Editing a minibinder against a Heliocybe sulcata membrane protein

The target was a Heliocybe sulcata member of the membrane-associated proteins in eicosanoid and glutathione metabolism.

Target sequence: MTWQRRLIHAASRVHAYQNYSLRFNNPPPAFETTSTMSVTLVLPQGYTYVLASAVSILPLLTWQTYRVGKARAASGIKYPQLYAEKAEAEASKEALLFNCMQRAHQNTVELLPIILLGTLVTGLSHPYIAASLCTTFVISRAIYTIEYAAGNPSRRNARGGAFGIYSAGMLMMTATWTVGRMLFAELSS

Starting minibinder sequence: DIEELIEELMDLLSDGGDDLDYDKVEDLMFKIVKAGSSSGSSSKEKAAAVVAVILALEYVQVAQEMDDDDNEKEKKLNVEHMREMMEDFLQ

Predicted starting complex, target first:
């Protein structure tokens, strides 16, 4: 709390002097901006591609959900059962494929917080890299879902599926690095 | 020193592949936090210690998603990117 107040105060003093010079060339000398400070976040050129790549996750998820529903119907596995039991999957190819489709969808859902935060935050500093990595993730997850659905769970990262996980790691780590530099800059000002 | 400890951490993560020694990783992360908490460390060194530990935890999560696959090249690429991020951060 006190640490955060010192950061806000330091940032507001820099803004106050710049705004004072631009907006109020003749304000009283004792005027401070501590009462109405705002922080401006400027989206870089190309941030629209970051948003487009993030939104492209929606058709991926919708498609995966559709495929799970189709596989559930073919397997006869009823709600609320999330996966076929081991014995069911061993006795039925349809139940095994349902498990593969469900796991592919769940794995994508498990990565969503990483991808969304990673893309949107990394995009603040590196918009074209963020959009490219997010798009790579979406394409890689589509391939991953297809390979998993072929009943080959050991090949789930084949044909560049691993680049999807690599892209997720890159987005997450770059986002952490980006915020770390932003915080260090505020602490040092 | 913190920079040397961070490079040692990156080496450990890179060399671990599918058989990462989590106890050694944890021990090294604690050493980095301890070094960053010392009164002699700069604000940059303190921030670098925190970022390095968080990046290492993030790498472990990603690496676990690649377990049971032949993804050692992708794991090493992730570690090399982290190494570059930390070198740039410490400049």
């Amino acid at each position: 709390m006190t640490w955060q107040r010192r950061l806000i105060h330091a940032a507001s003093r820099v803004h106050a002097y710049q705004n004072y010079s631009l907006r109020f060339n003749n304000p009283p000398p004792a005027f401070e901006t501590t009462s109405t400070m705002s922080v401006t976040l400027v989206l870089p050129q190309g941030y629209t591609y970051v948003l487009a790549s993030a939104v492209s996750i929606l058709p991926l998820l919708t498609w995966q959900t559709y495929r799970v529903g189709k596989a559930r119907a073919a397997s006869g596995i009823k709600y609320p059962q999330l996966y076929a039991e081991k014995a069911e999957a061993e006795a039925s190819k349809e139940a095994l494929l349902f498990n593969c489709m469900q796991r592919a969808h769940q794995n994508t859902v498990e990565l969503l917080p990483i991808i969304l935060l990673g893309t949107l935050v990394t995009g603040l500093s590196h918009p074209y890299i963020a959009a490219s990595l997010c798009t790579t993730f979406v394409i890689s997850r589509a391939i991953y879902t297809i390979e998993y659905a072929a009943g080959n769970p050991s090949r789930r990262n084949a044909r560049g599926g691993a680049f999807g996980i690599y892209s997720a790691g890159m987005l997450m780590m770059t986002a952490t690095w980006t915020v770390g530099r932003m915080l260090f800059a505020e602490l040092s000002s | 020193d913190i920079e040397e400890l961070i490079e040692e951490l990156m080496d450990l993560l890179s060399d671990g592949g599918d058989d990462l020694d989590y106890d050694k990783v944890e021990d090294l992360m604690f050493k980095i936090v301890k070094a960053g908490s010392s009164s002699g460390s700069s604000s940059k060194e303190k921030a670098a210690a925190v970022v390095a530990v968080i990046l290492a935890l993030e790498y472990v999560q990603v690496a676990q998603e690649m377990d049971d696959d032949d993804n050692e090249k992708e794991k090493k690429l992730n570690v090399e990117h982290m190494r570059e991020m930390m070198e740039d951060f410490l400049q």

Every structure and binding outcome here came from computational prediction, not from measurement.

Round 1 applied V51N, and contact with the target was predicted to weaken, so the starting sequence remained the working design. Val51, on the binder's third helix, had only grazed the target's Gly180. The variant could not be placed reliably, but one possible explanation is that asparagine put a polar amide where it had little to hydrogen bond with.

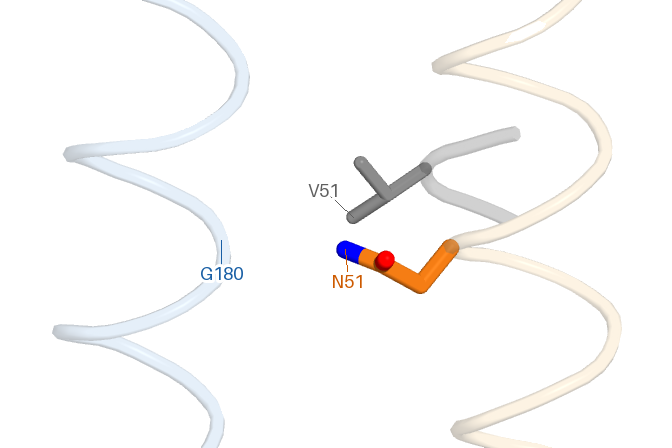
V51N laid onto the earlier design's pose, with the old side chain gray, the new one orange and the target's Gly180 blue. Dashes in these pictures mark polar contacts in a single prediction; the discussion ignores those that don't recur across predictions.

In round 2, the E74K variant was predicted to associate about as readily as the working design, and it was not kept. Glu74, on the binder's fourth helix, had rested against the target's Tyr166, and lysine reached Ala162 and Phe163 as well. That wider contact brought no clear gain, perhaps because lysine still carried a charge into a largely nonpolar patch.

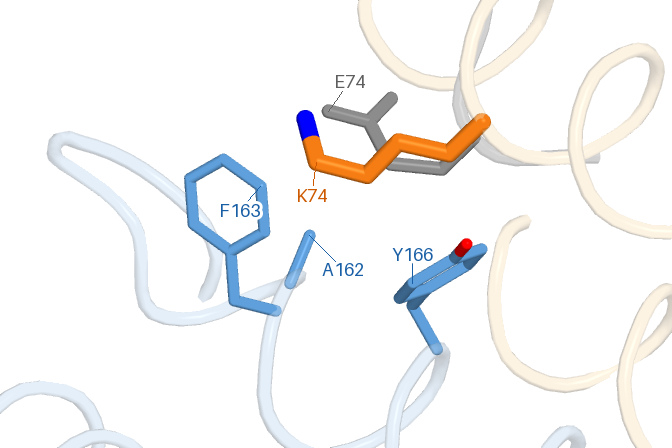
E74K beside the target's Ala162, Phe163 and Tyr166.

Round 3 tried M66R, which lowered predicted binding relative to the working design and was dropped. Met66, in the loop between the binder's third and fourth helices, had lain against the target's Ile165 and Tyr166. No dependable pose emerged for the variant, though a charged arginine is plausibly a poorer partner for those side chains than a flexible, nonpolar methionine.

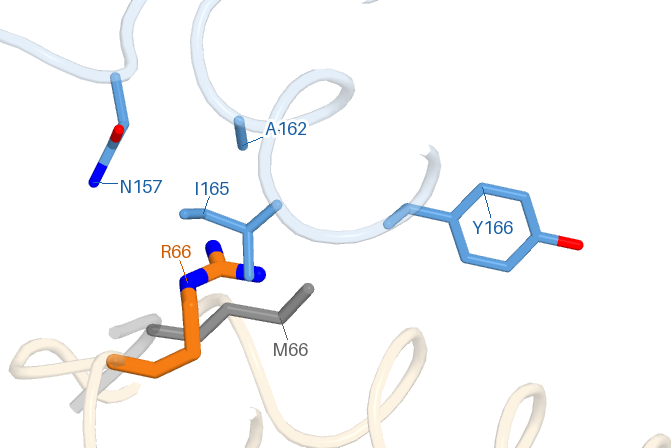
M66R with the target's Asn157, Ala162, Ile165 and Tyr166.

When I54V+L55S was applied in round 4, modelled binding weakened sharply, and neither edit was kept. On the binder's third helix, Ile54 had touched the target's Thr176, while Leu55 had covered both Met173 and Thr176. The variant's placement was uncertain. Both edits removed hydrophobic bulk and probably left that surface poorly covered, but their shares of the loss could not be separated.

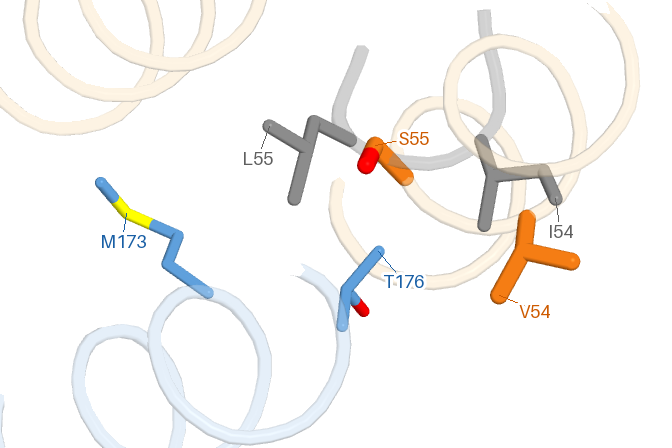
I54V+L55S near the target's Met173 and Thr176.

The Y59D variant of round 5 was expected to associate far less readily than the working design and was discarded. Tyr59, also on the binder's third helix, had leaned on the target's Met173. Aromatic rings pack well against methionine, so a short, charged aspartate probably gave up a useful contact, although there was no trustworthy pose to confirm it.

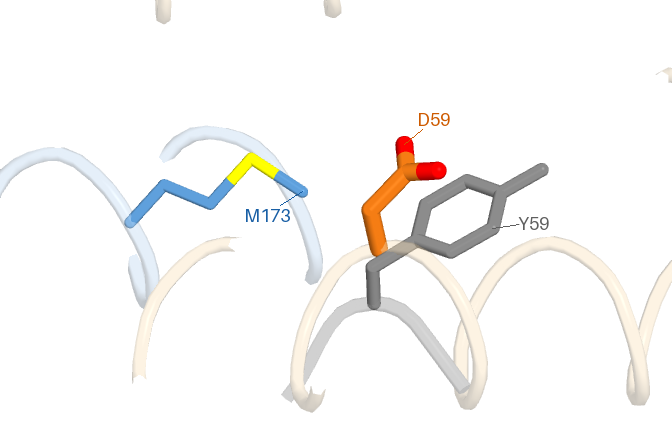
Y59D next to the target's Met173.

Judged against the working design, I54T+E58P in round 6 greatly diminished predicted binding and was set aside. The binder's Ile54 had met the target's Thr176, and Glu58, a helical turn along, had hydrogen bonded to that threonine while lying against the target's Met172. The new contacts could not be established. Threonine offers less nonpolar surface, and proline both removes the hydrogen-bonding group and tends to distort a helix, so either edit could have contributed.

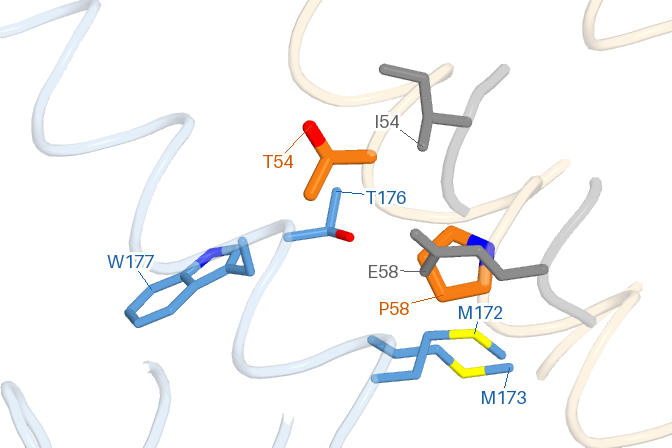
I54T+E58P laid onto the earlier design's pose, with the target's Met172, Met173, Thr176 and Trp177.

With D68S in round 7, contact with the target was predicted to persist essentially unchanged, and the working design stayed as it was. The binder's loop residue Asp68 had only brushed the target's Arg156, and serine made no lasting contact. Elsewhere, the binder's Val62 lost touch with the target's Gly169. Neither contact appeared to matter much in this setting.

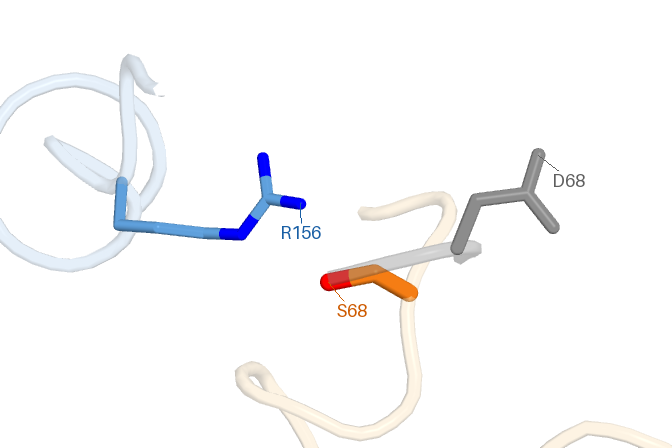
D68S near the target's Arg156.

Round 8 produced the K44R+V51A variant, which was computed to associate less readily than the working design and was not carried forward. On the binder's third helix, Lys44 had lain against the target's Phe184, and Val51 had just reached Gly180. Arginine kept the charge but changed the shape of the tip, while alanine removed bulk. Without a reliable pose or either edit tested alone, the cause stayed open.

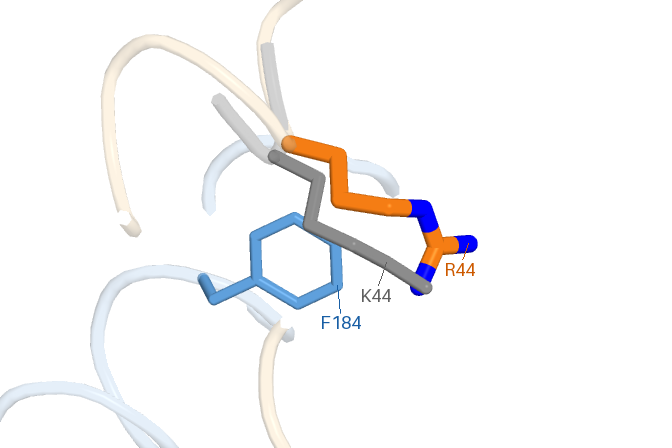
K44R beside the target's Phe184.

In round 9, E58W+Y59F gave much poorer predicted binding than the working design and was dropped. The binder's Glu58 had contacted the target's Met172 and Thr176, and its Tyr59 had contacted Met173. The variant had no convincing bound arrangement. Phenylalanine preserved the ring and lost only a hydroxyl, whereas tryptophan replaced a hydrogen bond acceptor with a bulky indole. Crowding at position 58 was a reasonable guess, though the pair did not isolate it.

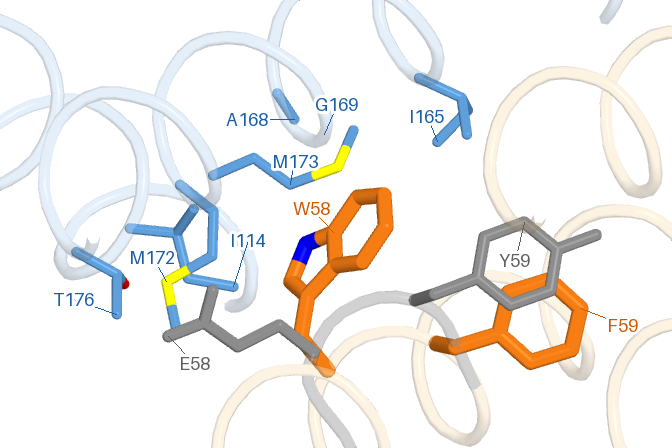
E58W+Y59F among the target's Ile114, Ile165, Ala168, Gly169, Met172, Met173 and Thr176.

Applying E58H+L77G in round 10 weakened modelled binding severely, so both edits were left behind. Besides altering Glu58, this removed the side chain of Leu77, which had reached from the binder's fourth helix to the target's Tyr166. The resulting pose was too uncertain to read. Histidine may not have reproduced the hydrogen bond to the target's Thr176, and glycine may have cost both packing and helix stability.

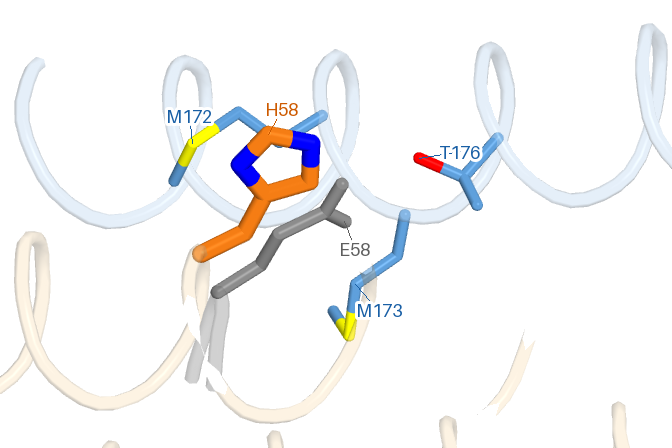
E58H with the target's Met172, Met173 and Thr176.

The S43L variant of round 11 was predicted to associate more readily than the working design, and it took over that role. Ser43, near the start of the binder's third helix, had scarcely reached the target's Phe184. Leucine settled against both Phe184 and Leu187. The gain most likely came from extending a nonpolar side chain onto a hydrophobic patch that serine had been too small and polar to use.

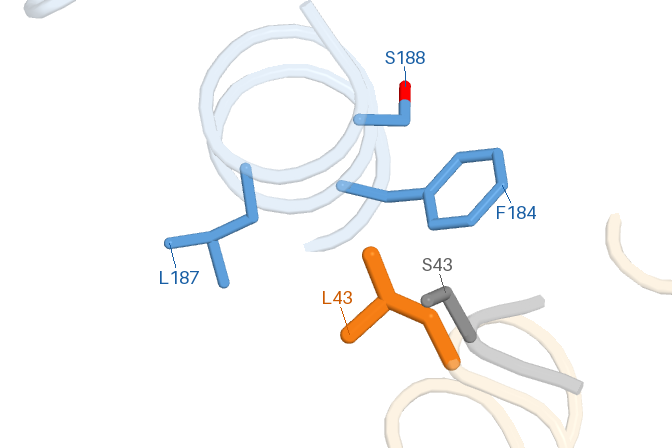
S43L beside the target's Phe184, Leu187 and Ser188.

Against the working design, now carrying Leu43, E58Q+M82I in round 12 reduced predicted binding and was rejected. The binder's Gln58 retained the contact with the target's Met172 and the hydrogen bond to Thr176, and added Met173. On the binder's fourth helix, Ile82 touched the target's Met173 as Met82 had.

Elsewhere, the binder's Glu74 and Leu77 came away from the target's Ala162 and Tyr166, respectively, and its Glu65 no longer sat near the target's similarly charged Glu110. A branched isoleucine might have shifted how the fourth helix sat, but this round alone could not assign the loss to either edit.

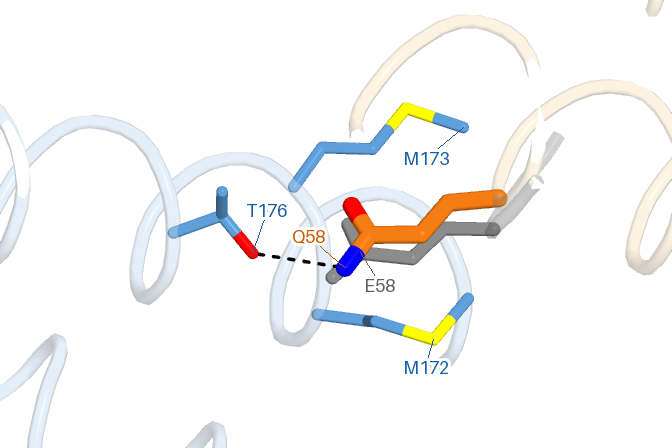
E58Q with the target's Met172, Met173 and Thr176.

When E74M was applied in round 13, contact with the target was predicted to strengthen, and the edit joined S43L in the working design. Just beforehand, the binder's Glu74 had rested on the target's Ala162. Methionine spread across Ala162, Phe163 and Tyr166, although the binder's His81 stopped packing against that tyrosine. Lysine had reached the same residues in round 2 without a gain, which suggested that the patch rewarded a side chain that was uncharged as well as long.

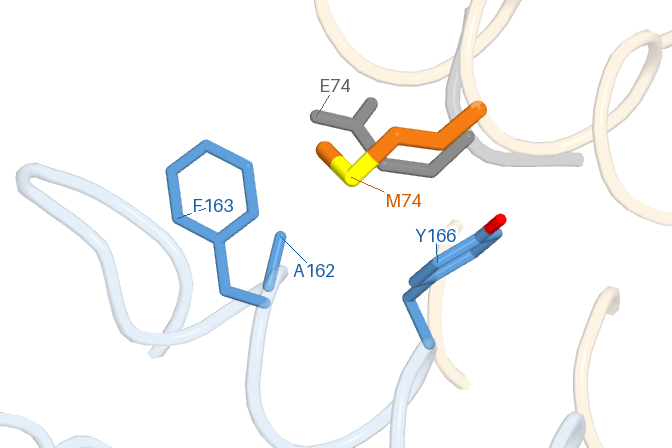
E74M beside the target's Ala162, Phe163 and Tyr166.

In round 14, the E58R variant was expected to associate far less readily than the working design and was discarded. As a lone edit, it showed that binder position 58 was sensitive in itself. No credible pose was obtained, but arginine is longer than glutamate, opposite in charge and a hydrogen bond donor, so it probably could not take over the fit against the target's Met172 and Thr176.

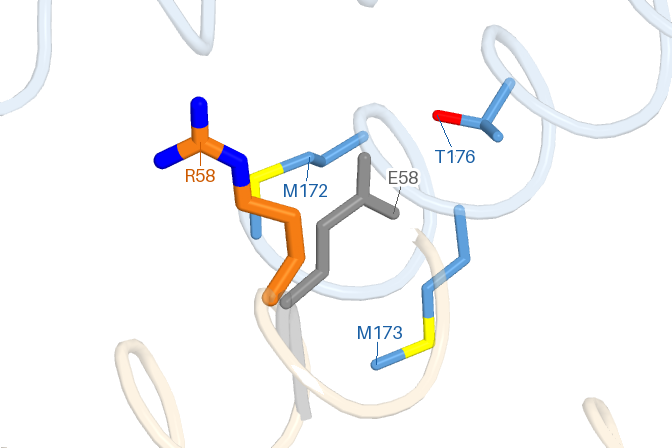
E58R laid onto the earlier design's pose, with the target's Met172, Met173 and Thr176.

Judged against the working design, K73D+N78M in round 15 improved predicted binding, and both edits to the binder's fourth helix were carried forward. Asn78 had touched only the target's Tyr166, whereas Met78 stretched across Tyr166, Gly169 and Met173. Neither Lys73 nor Asp73 held a consistent contact with the target. Methionine filling the space over the small glycine was the visible explanation, though a contribution from K73D could not be excluded.

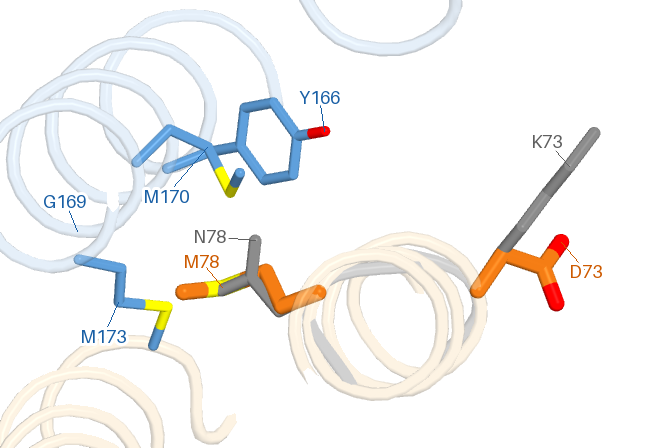
K73D+N78M with the old binder laid onto the new pose, showing the target's Tyr166, Gly169, Met170 and Met173.

With E58Q alone in round 16, modelled binding held about level, and the working design kept Glu58. Glutamine again preserved the contacts with the target's Met172 and Thr176, hydrogen bond included, and added Met173. The target's Arg159 also gained a backbone hydrogen bond with the binder's Asp70, a salt bridge with Asp73 and packing with Met74, all without a clear benefit. Size and hydrogen bonding thus seemed to matter more than charge at position 58. This also pointed toward M82I as the trouble in round 12, although the working design had changed since then.

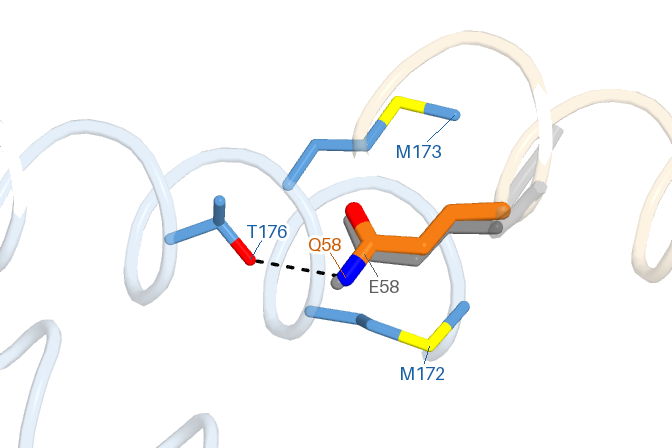
E58Q near the target's Met172, Met173 and Thr176.

The S14W+A35E variant of round 17 was predicted to associate about as readily as the working design and was not adopted. Ser14 sat on the binder's first helix and Ala35 on its second. Neither position engaged the target steadily before or after, which probably explained why such large changes in size and charge made so little difference.

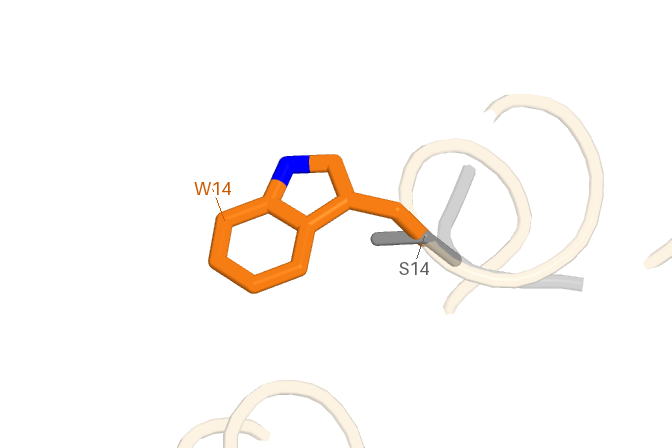
S14W, with no target residue close enough to be drawn.

The best design overall was the one from round 15, carrying S43L+K73D+E74M+N78M. It was predicted to bind far better than the starting design, and its interface was modelled with confidence.

Final sequence: DIEELIEELMDLLSDGGDDLDYDKVEDLMFKIVKAGSSSGSSLKEKAAAVVAVILALEYVQVAQEMDDDDNEDMKKLMVEHMREMMEDFLQ

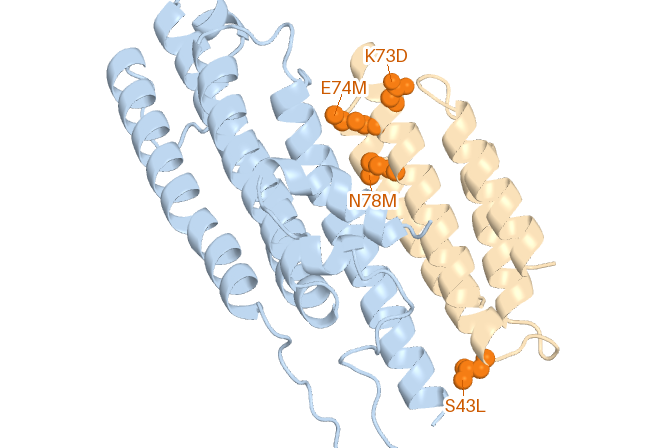
The whole final complex, with the target pale blue, the binder pale orange and the side chains that differ from the start as orange spheres.

Taken together, the predictions favored a binder whose third and fourth helices laid mostly nonpolar side chains along the target from Ala162 to Leu187. On the binder, that meant leucine at position 43 facing the target's Phe184 and Leu187, and methionine at 74 facing Ala162, Phe163 and Tyr166. Methionine at 78, over the target's Tyr166, Gly169 and Met173, fitted the same pattern but was tested only alongside K73D. The predictions also favored retaining the binder's Val51, Tyr59 and Met66, with weaker evidence from paired edits for Lys44, Ile54, Leu55, Leu77 and Met82.

Binder position 58 called for a polar residue, with glutamate or glutamine hydrogen bonding to the target's Thr176. The final model also placed the binder's Met85 against the target's Trp3, Met173, Thr174 and Trp177, and showed salt bridges from the binder's Glu84 and Asp88 to the target's Arg6 and Arg181, respectively, though no edit tested these.

The predictions disfavored arginine at binder position 58, and pairs that put proline, tryptophan or histidine there fared similarly badly. They also went against introducing charge at 59 or 66, an amide at 51, and pairs that shrank the hydrophobic residues already in contact. The favored approach was to preserve that core and its hydrogen bond, then replace polar binder residues facing hydrophobic target surface with leucine or methionine.